The target was a bacterial NIL domain-containing protein.

Target sequence: MTNARFHLTFPEHLISEPVIHRVGKDFGLVTNIRRANIEERHGWVILEVDGTDEAIAAAAAWLASQGVQVDRLEA

Starting nanobody, numbered sequentially rather than by an antibody scheme: EVQLVESGGGLVQPGGSLTLSCAASGFVPNDVFEAWYRQAPGKKRELVAYILSSGGTRYMDSVKGRFTISRDNAKNSVYLQMNSLRAEDTAVYYCAKFVLSQTGIHLGGTLYWGQGTLVTVSS

Predicted structure:
């Protein structure tokens, strides 16, 4: 199992969507929100995930394909 | 240039089975995952199953035990075996290919879709 940390920046249309819930559920990842700033038209989250390297990569690809800005941080 | 072509959809009675196929051409992925999605009339497209490059699989709860995703790397193809079909499985099924890229700390994702194949489960 691997721990990874991401800075996620959400476009306006995803602010009200349960994106982090989908990451945990659909990719079988344990998610921990370390820091967040969610405003009406802008939001970002520092998200830690635990899972297999492959599931983490799949979740990252999915997030990016949805329009989330995904930055990999050092854990 | 990348093309994904689904096939195998059709009309089937409840309890029946279908096998969907997705052939990829024009691009051979490296370290991607492949997935099946479906979209019923008036609903959002939803993830049905995916398969990782390692062979690991995951399914939505309503299809677990009934659907099986598999991959044949030699044929560059992904399959969805659908058993014990129900009316609620009626949808257009799409295969998808996700490619991850990285520039420094920034991760990018490219999503390719097929044209879809219709599955209708009806008496």
């Amino acid at each position: 199992m691997t721990n990874a940390r991401f800075h996620l920046t959400f476009p306006e249309h995803l602010i009200s969507e349960p994106v982090i819930h989908r990451v945990g559920k659909d990719f079988g990842l344990v998610t921990n929100i370390r820091r967040a700033n969610i405003e009406e038209r802008h939001g970002w989250v520092i998200l830690e995930v635990d899972g297999t390297d492959e599931a983490i990569a799949a979740a990252a690809a999915w997030l990016a394909s949805q329009g989330v800005q995904v930055d990999r941080l050092e854990a | 240039e990348v093309q994904l072509v689904e096939s195998g959809g059709g009309l089937v009675q409840p309890g029946g089975s279908l096998t969907l196929s997705c052939a990829a051409s024009g691009f051979v992925p490296n370290d991607v995952f492949e997935a099946w999605y479906r979209q019923a009339p008036g609903k959002k497209r939803e993830l049905v199953a995916y398969i990782l490059s390692s062979g690991g699989t995951r399914y939505m709860d309503s299809v677990k035990g009934r659907f099986t995703i598999s991959r044949d790397n030699a044929k560059n193809s992904v399959y969805l075996q659908m058993n014990s079909l129900r009316a609620e499985d009626t949808a257009v099924y799409y295969c998808a290919k996700f490619v991850l890229s990285q520039t420094g700390i920034h991760l990018g994702g490219t999503l390719y879709w097929g044209q879809g194949t219709l599955v209708t489960v009806s008496s």

All structures and binding changes described here were computational predictions, not laboratory measurements.

The first trial changed histidine 106 to arginine in the binder's CDR3, and the replacement was predicted to be advantageous. His106 had made a hydrogen bond to the target's Asp71. Arg106 formed a salt bridge with that aspartate and packed against both it and the target's Gln69, so a longer, positively charged side chain appeared to suit this strand. Elsewhere, the binder's framework residue Lys44 gained a salt bridge to the target's Glu17. Arg106 was carried forward.

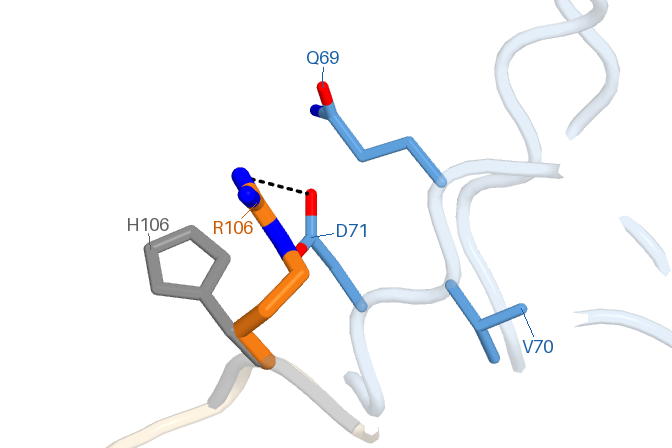
Histidine 106 to arginine, with the old side chain in gray, the new one in orange and the target's Gln69, Val70 and Asp71 in blue. Dashes in these pictures mark polar contacts in a single prediction; some don't hold up in repeat predictions, and the text doesn't count them.

Changing the adjacent leucine 107 to threonine was predicted to be severely damaging. Leu107 had rested against the target's Phe6 and Val70 while its backbone hydrogen-bonded to that of Val70. With threonine, the binder could not be placed reliably on the target. A shorter, partly polar side chain was probably a poor cover for this hydrophobic patch, and leucine was kept.

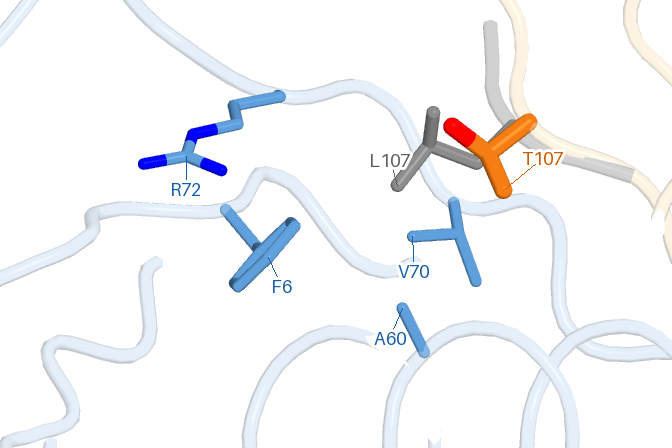
Leucine 107 to threonine, shown with the target's Phe6, Ala60, Val70 and Arg72.

The next trial, glycine 109 to tyrosine in CDR3, was also predicted to be highly damaging. Gly109 had only grazed Ala61, Ala64 and Ser65 on a target helix, and the variant gave no dependable bound arrangement. The loop seemed to pass too close to the helix to leave room for a side chain, so glycine stayed.

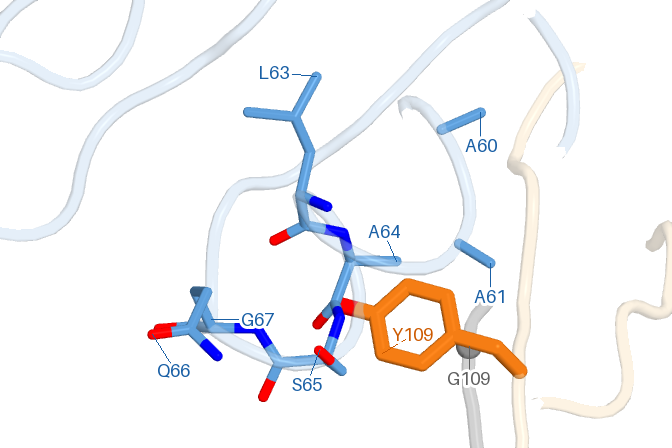
Glycine 109 to tyrosine, with the variant laid onto the earlier design's pose beside the target's Ala60, Ala61, Leu63, Ala64, Ser65, Gln66 and Gly67.

In CDR2, arginine 58 to tyrosine was predicted to be tolerated, with no real change from the best design so far. Arg58 had hydrogen-bonded to the backbone of the target's Lys25 and Asp26 and leaned on its Phe27, whereas Tyr58 merely brushed Lys25 and Asp26. The contacts did not explain why that loss cost so little. The replacement was not adopted.

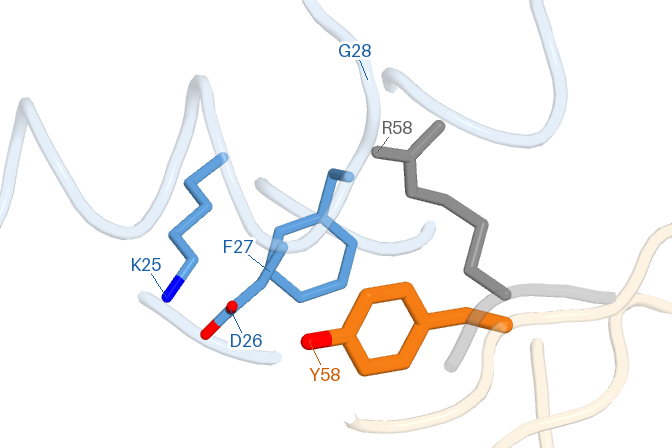
Arginine 58 to tyrosine, next to the target's Lys25, Asp26, Phe27 and Gly28.

Leucine 107 to isoleucine, in CDR3, was predicted to be damaging. Ile107 preserved the packing against the target's Phe6 and Val70 and the backbone bond to Val70, and it also reached the target's Ala60. However, the binder's Leu100 lost its packing on the target's Ala57 and Ala60. Isoleucine branches closer to the backbone than leucine does, and that shape may have disturbed the fit nearby. Hydrophobicity alone did not seem sufficient, and Leu107 remained.

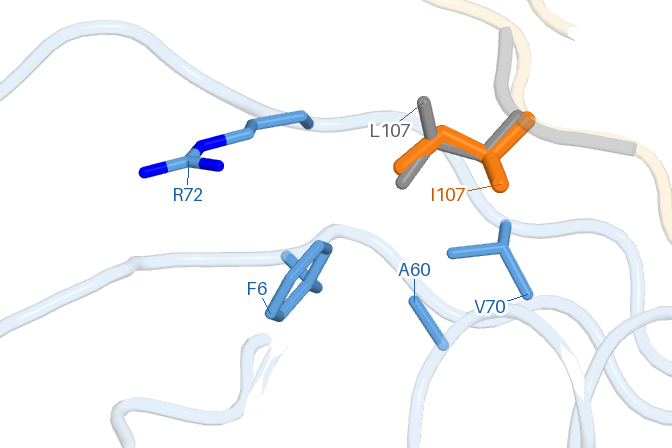
Leucine 107 to isoleucine, among the target's Phe6, Ala60, Val70 and Arg72.

A trial of arginine 106 to asparagine gave a variant in which binding was predicted to be badly damaged. Arg106 had supplied a salt bridge to the target's Asp71 and packing along Gln69 and Asp71. Asparagine is neutral and much shorter, which plausibly put those interactions out of reach, although the modelled complex was too uncertain to show its contacts. Arginine was retained.

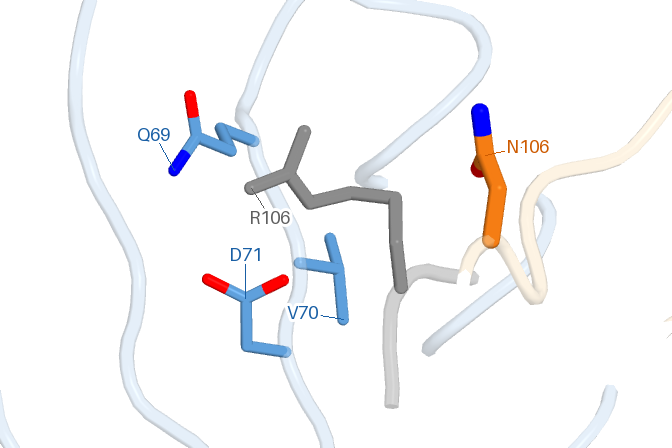
Arginine 106 to asparagine, with the variant superimposed on the earlier design's pose near the target's Gln69, Val70 and Asp71.

The CDR3 replacement of isoleucine 105 to lysine was predicted to be neutral. Lys105 gave up the isoleucine's packing on the target's Asp71 but kept the main-chain hydrogen bond with the target's Arg72. The binder also lost the bridge from Lys44 to the target's Glu17 and the contact from Leu111 to the target's Ser65. Position 105 seemed to contribute mainly through its backbone. With nothing gained, Ile105 stayed.

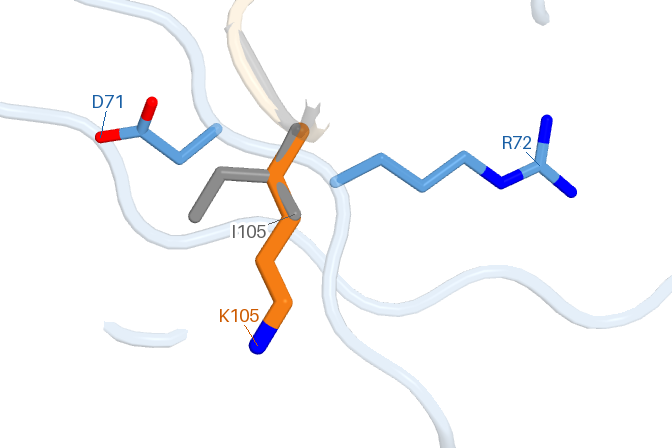
Isoleucine 105 to lysine, alongside the target's Asp71 and Arg72.

Changing valine 99 to serine, also in CDR3, was predicted to be advantageous. Both residues made only glancing contact with the target's Ala61. The binder's Tyr50 gained packing on the target's Asp26, while its Lys44, Phe98 and Leu111 lost their respective interactions with the target's Glu17, Ala61 and Ser65. These shifts did not account for the improvement, which may have arisen from the conformation of the loop. Ser99 became part of the best design so far.

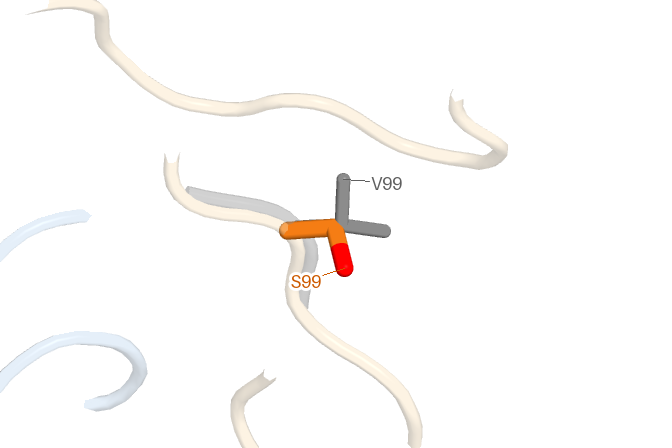
Valine 99 to serine, with no target residue close enough to be drawn.

Glycine 108 to threonine was likewise predicted to be advantageous. This CDR3 position lay at the edge of contact with the target's Ala64 both before and after. Elsewhere, the binder's Val32 settled against the target's Ala57 and its Phe98 against Ala61, while its Tyr50 came away from the target's Asp26. Threonine restricts the backbone more than glycine does, so it may have steadied the loop against the helix. The replacement was kept.

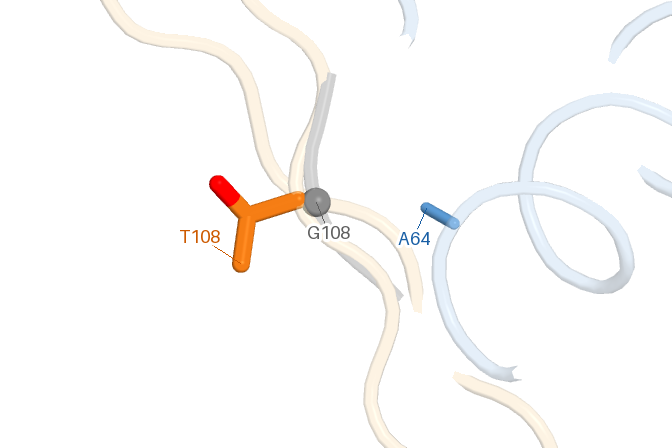
Glycine 108 to threonine, near the target's Ala64.

For leucine 100 to arginine, in CDR3, the predicted effect was strongly damaging. Leu100 had lain across the target's Ala57, Ala60 and Ala61, but Arg100 scarcely reached Ala57 and Ala61. The methyl groups of these alanines form a nonpolar helix face that offers no partner for a charge, which probably made arginine a poor match. Leu100 was left in place.

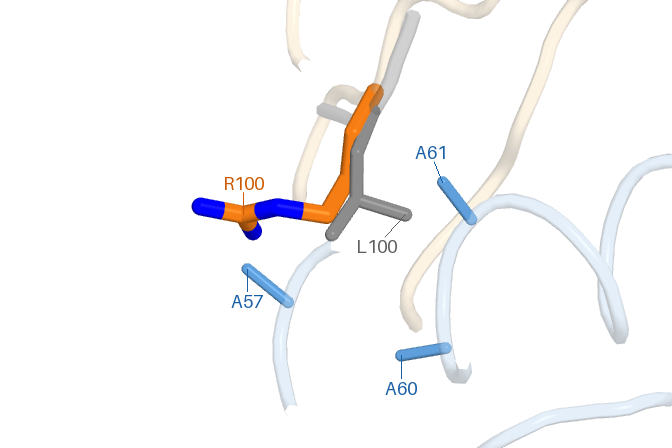
Leucine 100 to arginine, facing the target's Ala57, Ala60 and Ala61.

Arginine 106 to tyrosine was predicted to be very damaging as well. Tyr106 still packed against the target's Asp71, but the salt bridge and the contact with the target's Gln69 were gone. A large neutral ring apparently could not stand in for a flexible chain ending in a positive charge, and the design kept Arg106.

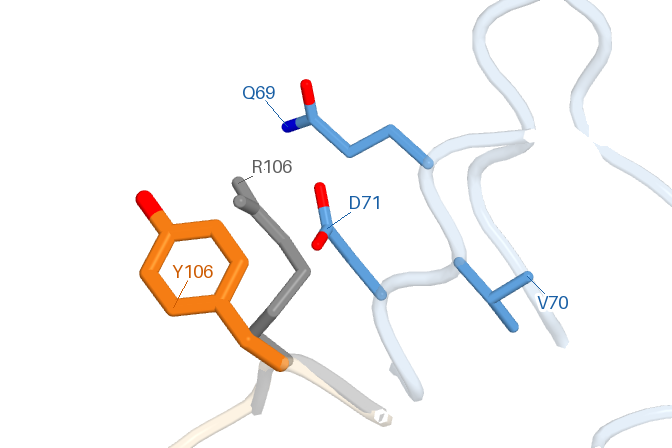
Arginine 106 to tyrosine, beside the target's Gln69, Val70 and Asp71.

The following trial changed leucine 100 to isoleucine and was predicted to be damaging. Ile100 held on to the target's Ala60 and Ala61 but no longer covered Ala57, and renewed packing between the binder's Tyr50 and the target's Asp26 did not compensate. The penalty was milder than for arginine, consistent with a site that favored a nonpolar residue and was spanned better by leucine. The variant was set aside.

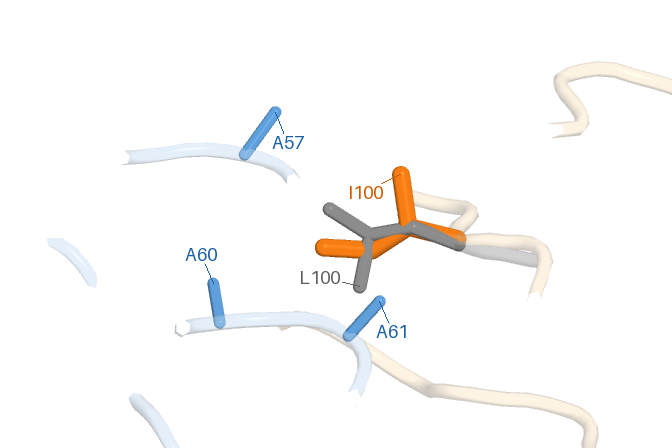
Leucine 100 to isoleucine, with the target's Ala57, Ala60 and Ala61.

Reverting arginine 106 to histidine was predicted to be damaging. The salt bridge to the target's Asp71 gave way to a hydrogen bond, and the packing on Gln69 and Asp71 disappeared, mirroring the first trial. Histidine cost less than asparagine or tyrosine had, perhaps because it still made a polar bond to the aspartate. Arg106 again remained.

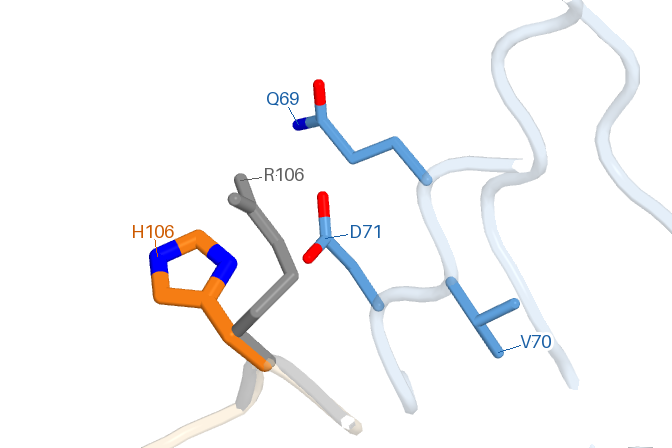
Arginine 106 to histidine, shown against the target's Gln69, Val70 and Asp71.

Further along CDR3, leucine 111 to alanine was predicted to be advantageous. Leu111 had packed against the target's Ser65 in the best design so far, whereas Ala111 only skimmed it, and the binder's Phe98 lost its packing on the target's Ala61. No new contact explained the gain. A bulky hydrophobic group may simply have been an awkward neighbor for the small, polar serine. Ala111 was carried forward.

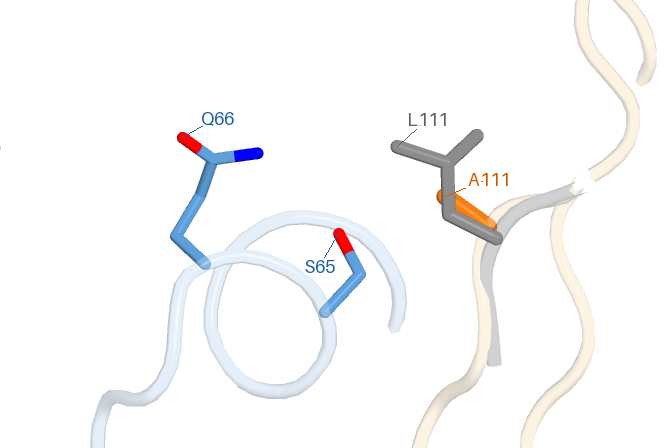
Leucine 111 to alanine, close to the target's Ser65 and Gln66.

Changing glycine 109 to alanine was predicted to be severely damaging. Ala109 pressed against the target's Ala61, Ala64 and Ser65, which glycine had only grazed, and the binder's Ser54 exchanged its hydrogen bond to the target's Glu54 for simple packing. Together with the tyrosine result, this suggested that even a methyl group crowded the gap between loop and helix, so that added contact did not mean a better fit. Gly109 was kept.

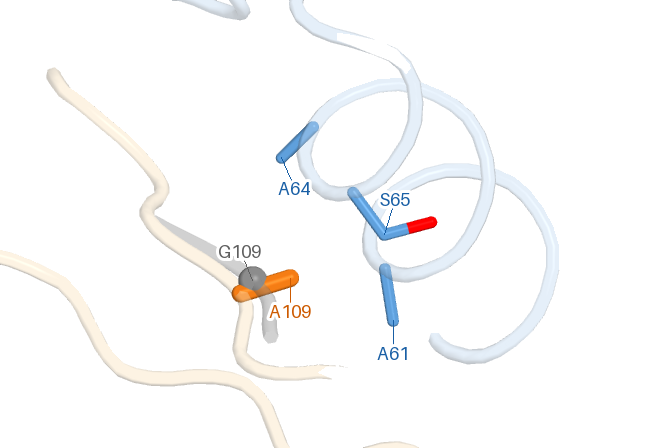
Glycine 109 to alanine, opposite the target's Ala61, Ala64 and Ser65.

Isoleucine 105 to arginine was predicted to be tolerated, though without benefit. Like lysine, arginine kept the backbone hydrogen bond with the target's Arg72 and lost the packing on its Asp71. Neither formed a salt bridge to that aspartate, so the value of a positive charge at binder position 106 did not appear to extend to its neighbor. Ile105 was retained.

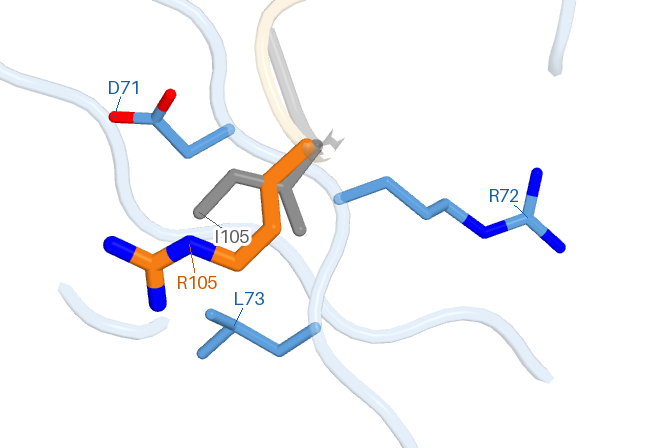
Isoleucine 105 to arginine, with the target's Asp71, Arg72 and Leu73.

Back in CDR2, a trial of arginine 58 to tryptophan was predicted to be damaging. Arg58 had bonded to the backbone of the target's Lys25 and Asp26 and packed against Asp26 and Phe27, while Trp58 had only a faint contact with Asp26. Tyrosine had shed similar interactions without penalty, so their loss was unlikely to be the whole cause. The larger ring may have fitted poorly, or the intervening replacements may have made this position more sensitive. Arginine stayed.

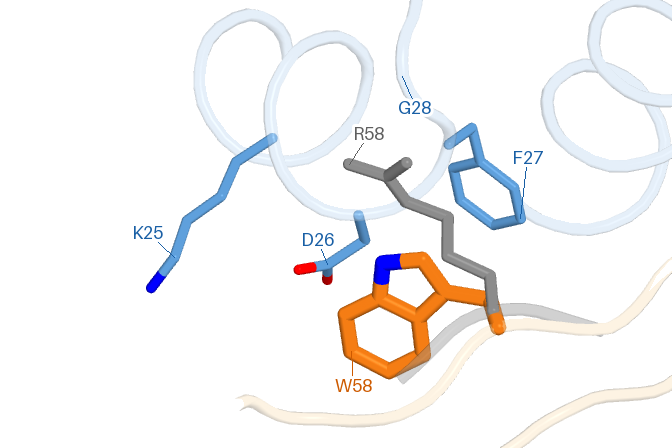
Arginine 58 to tryptophan, near the target's Lys25, Asp26, Phe27 and Gly28.

In CDR1, valine 32 to methionine was predicted to be neutral. Val32 had sat against the target's Ala57 and Ala58, and Met32 sat against Ala57 and Ala61. Trading one nonpolar contact for another on the same helix seemed an even exchange, and the replacement was not taken up.

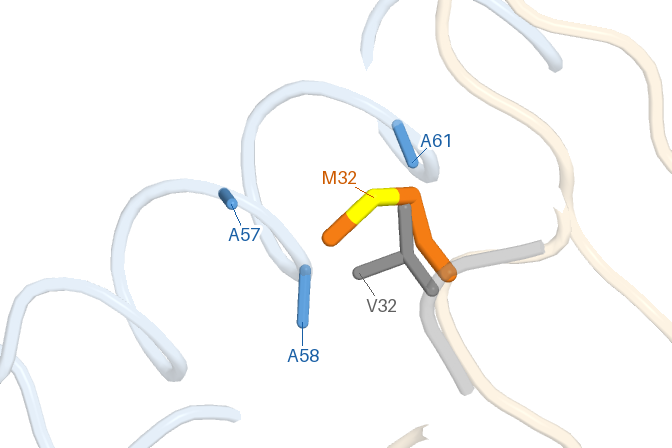
Valine 32 to methionine, beside the target's Ala57, Ala58 and Ala61.

Serine 99 to arginine, in CDR3, was predicted to be tolerated, leaving the variant about level with the best design so far. Like serine, arginine hardly met the target's Ala61, although the binder's Val32 lost its packing on the target's Ala57. Such different side chains behaving alike suggested that the earlier gain had come from removing valine rather than from anything specific to serine. Ser99 was kept.

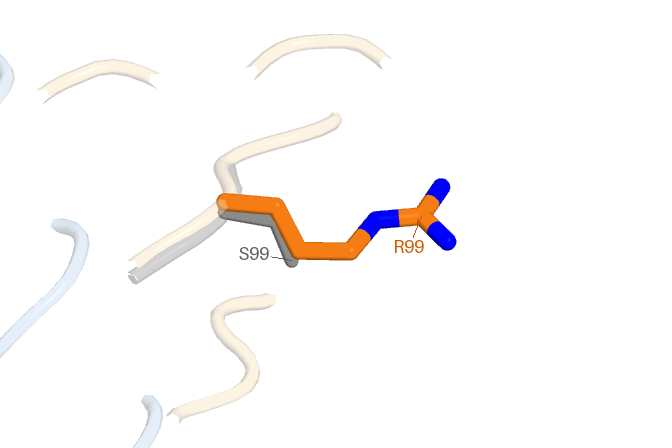
Serine 99 to arginine, with no target residue near enough to appear.

The best design overall combined histidine 106 to arginine, valine 99 to serine, glycine 108 to threonine and leucine 111 to alanine. It was predicted to bind far better than the starting nanobody, and its interface was modelled with confidence.

Final sequence: EVQLVESGGGLVQPGGSLTLSCAASGFVPNDVFEAWYRQAPGKKRELVAYILSSGGTRYMDSVKGRFTISRDNAKNSVYLQMNSLRAEDTAVYYCAKFSLSQTGIRLTGTAYWGQGTLVTVSS

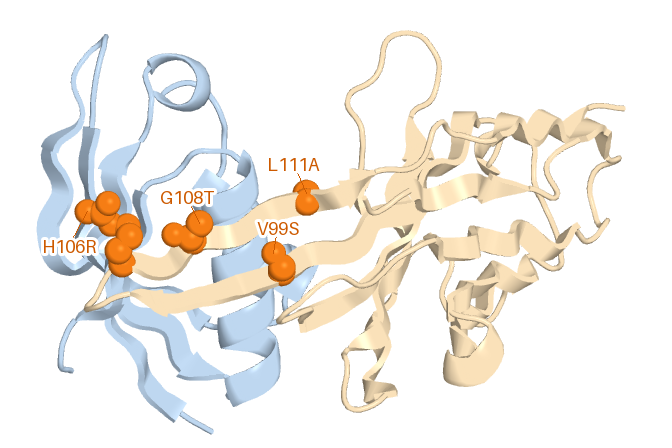
The whole final complex, with the target in pale blue, the binder in pale orange and the side chains that differ from the start as orange spheres.

The predictions favored a binder whose CDR3 paired with the target strand from Gln69 to Arg72 and covered the nearby alanine-rich helix. Binder positions 105 and 107 supplied the backbone hydrogen bonds. Between them, position 106 did best with arginine, which offered both reach and a positive charge to the target's Asp71. Leucine was preferred at 107, against the target's Phe6 and Val70, and at 100, across its Ala57, Ala60 and Ala61. Position 109 called for glycine where the loop ran close to the helix. Residues with little direct contact mattered too, with serine favored over valine at 99, threonine over glycine at 108 and alanine over leucine at 111.

Around this core, the binder's Phe33, Leu47, Tyr50 and Arg58 covered the target's Asp26 and Phe27, its Leu52 and Ser54 met the target's Glu54, and its Phe98 lay against the target's Trp62 and Ser65. The binder's Lys44 bridged to the target's Glu17, though it sat near the like charge of the target's Arg22 and the bridge came and went between variants. Of these surrounding positions only 58 was varied, and it accepted tyrosine. Methionine at 32, arginine at 99 and lysine or arginine at 105 were similarly tolerated. The predictions argued against adding a side chain at 109, putting arginine at 100 or threonine at 107, swapping either of those leucines for isoleucine, giving up the arginine at 106, and placing tryptophan at 58.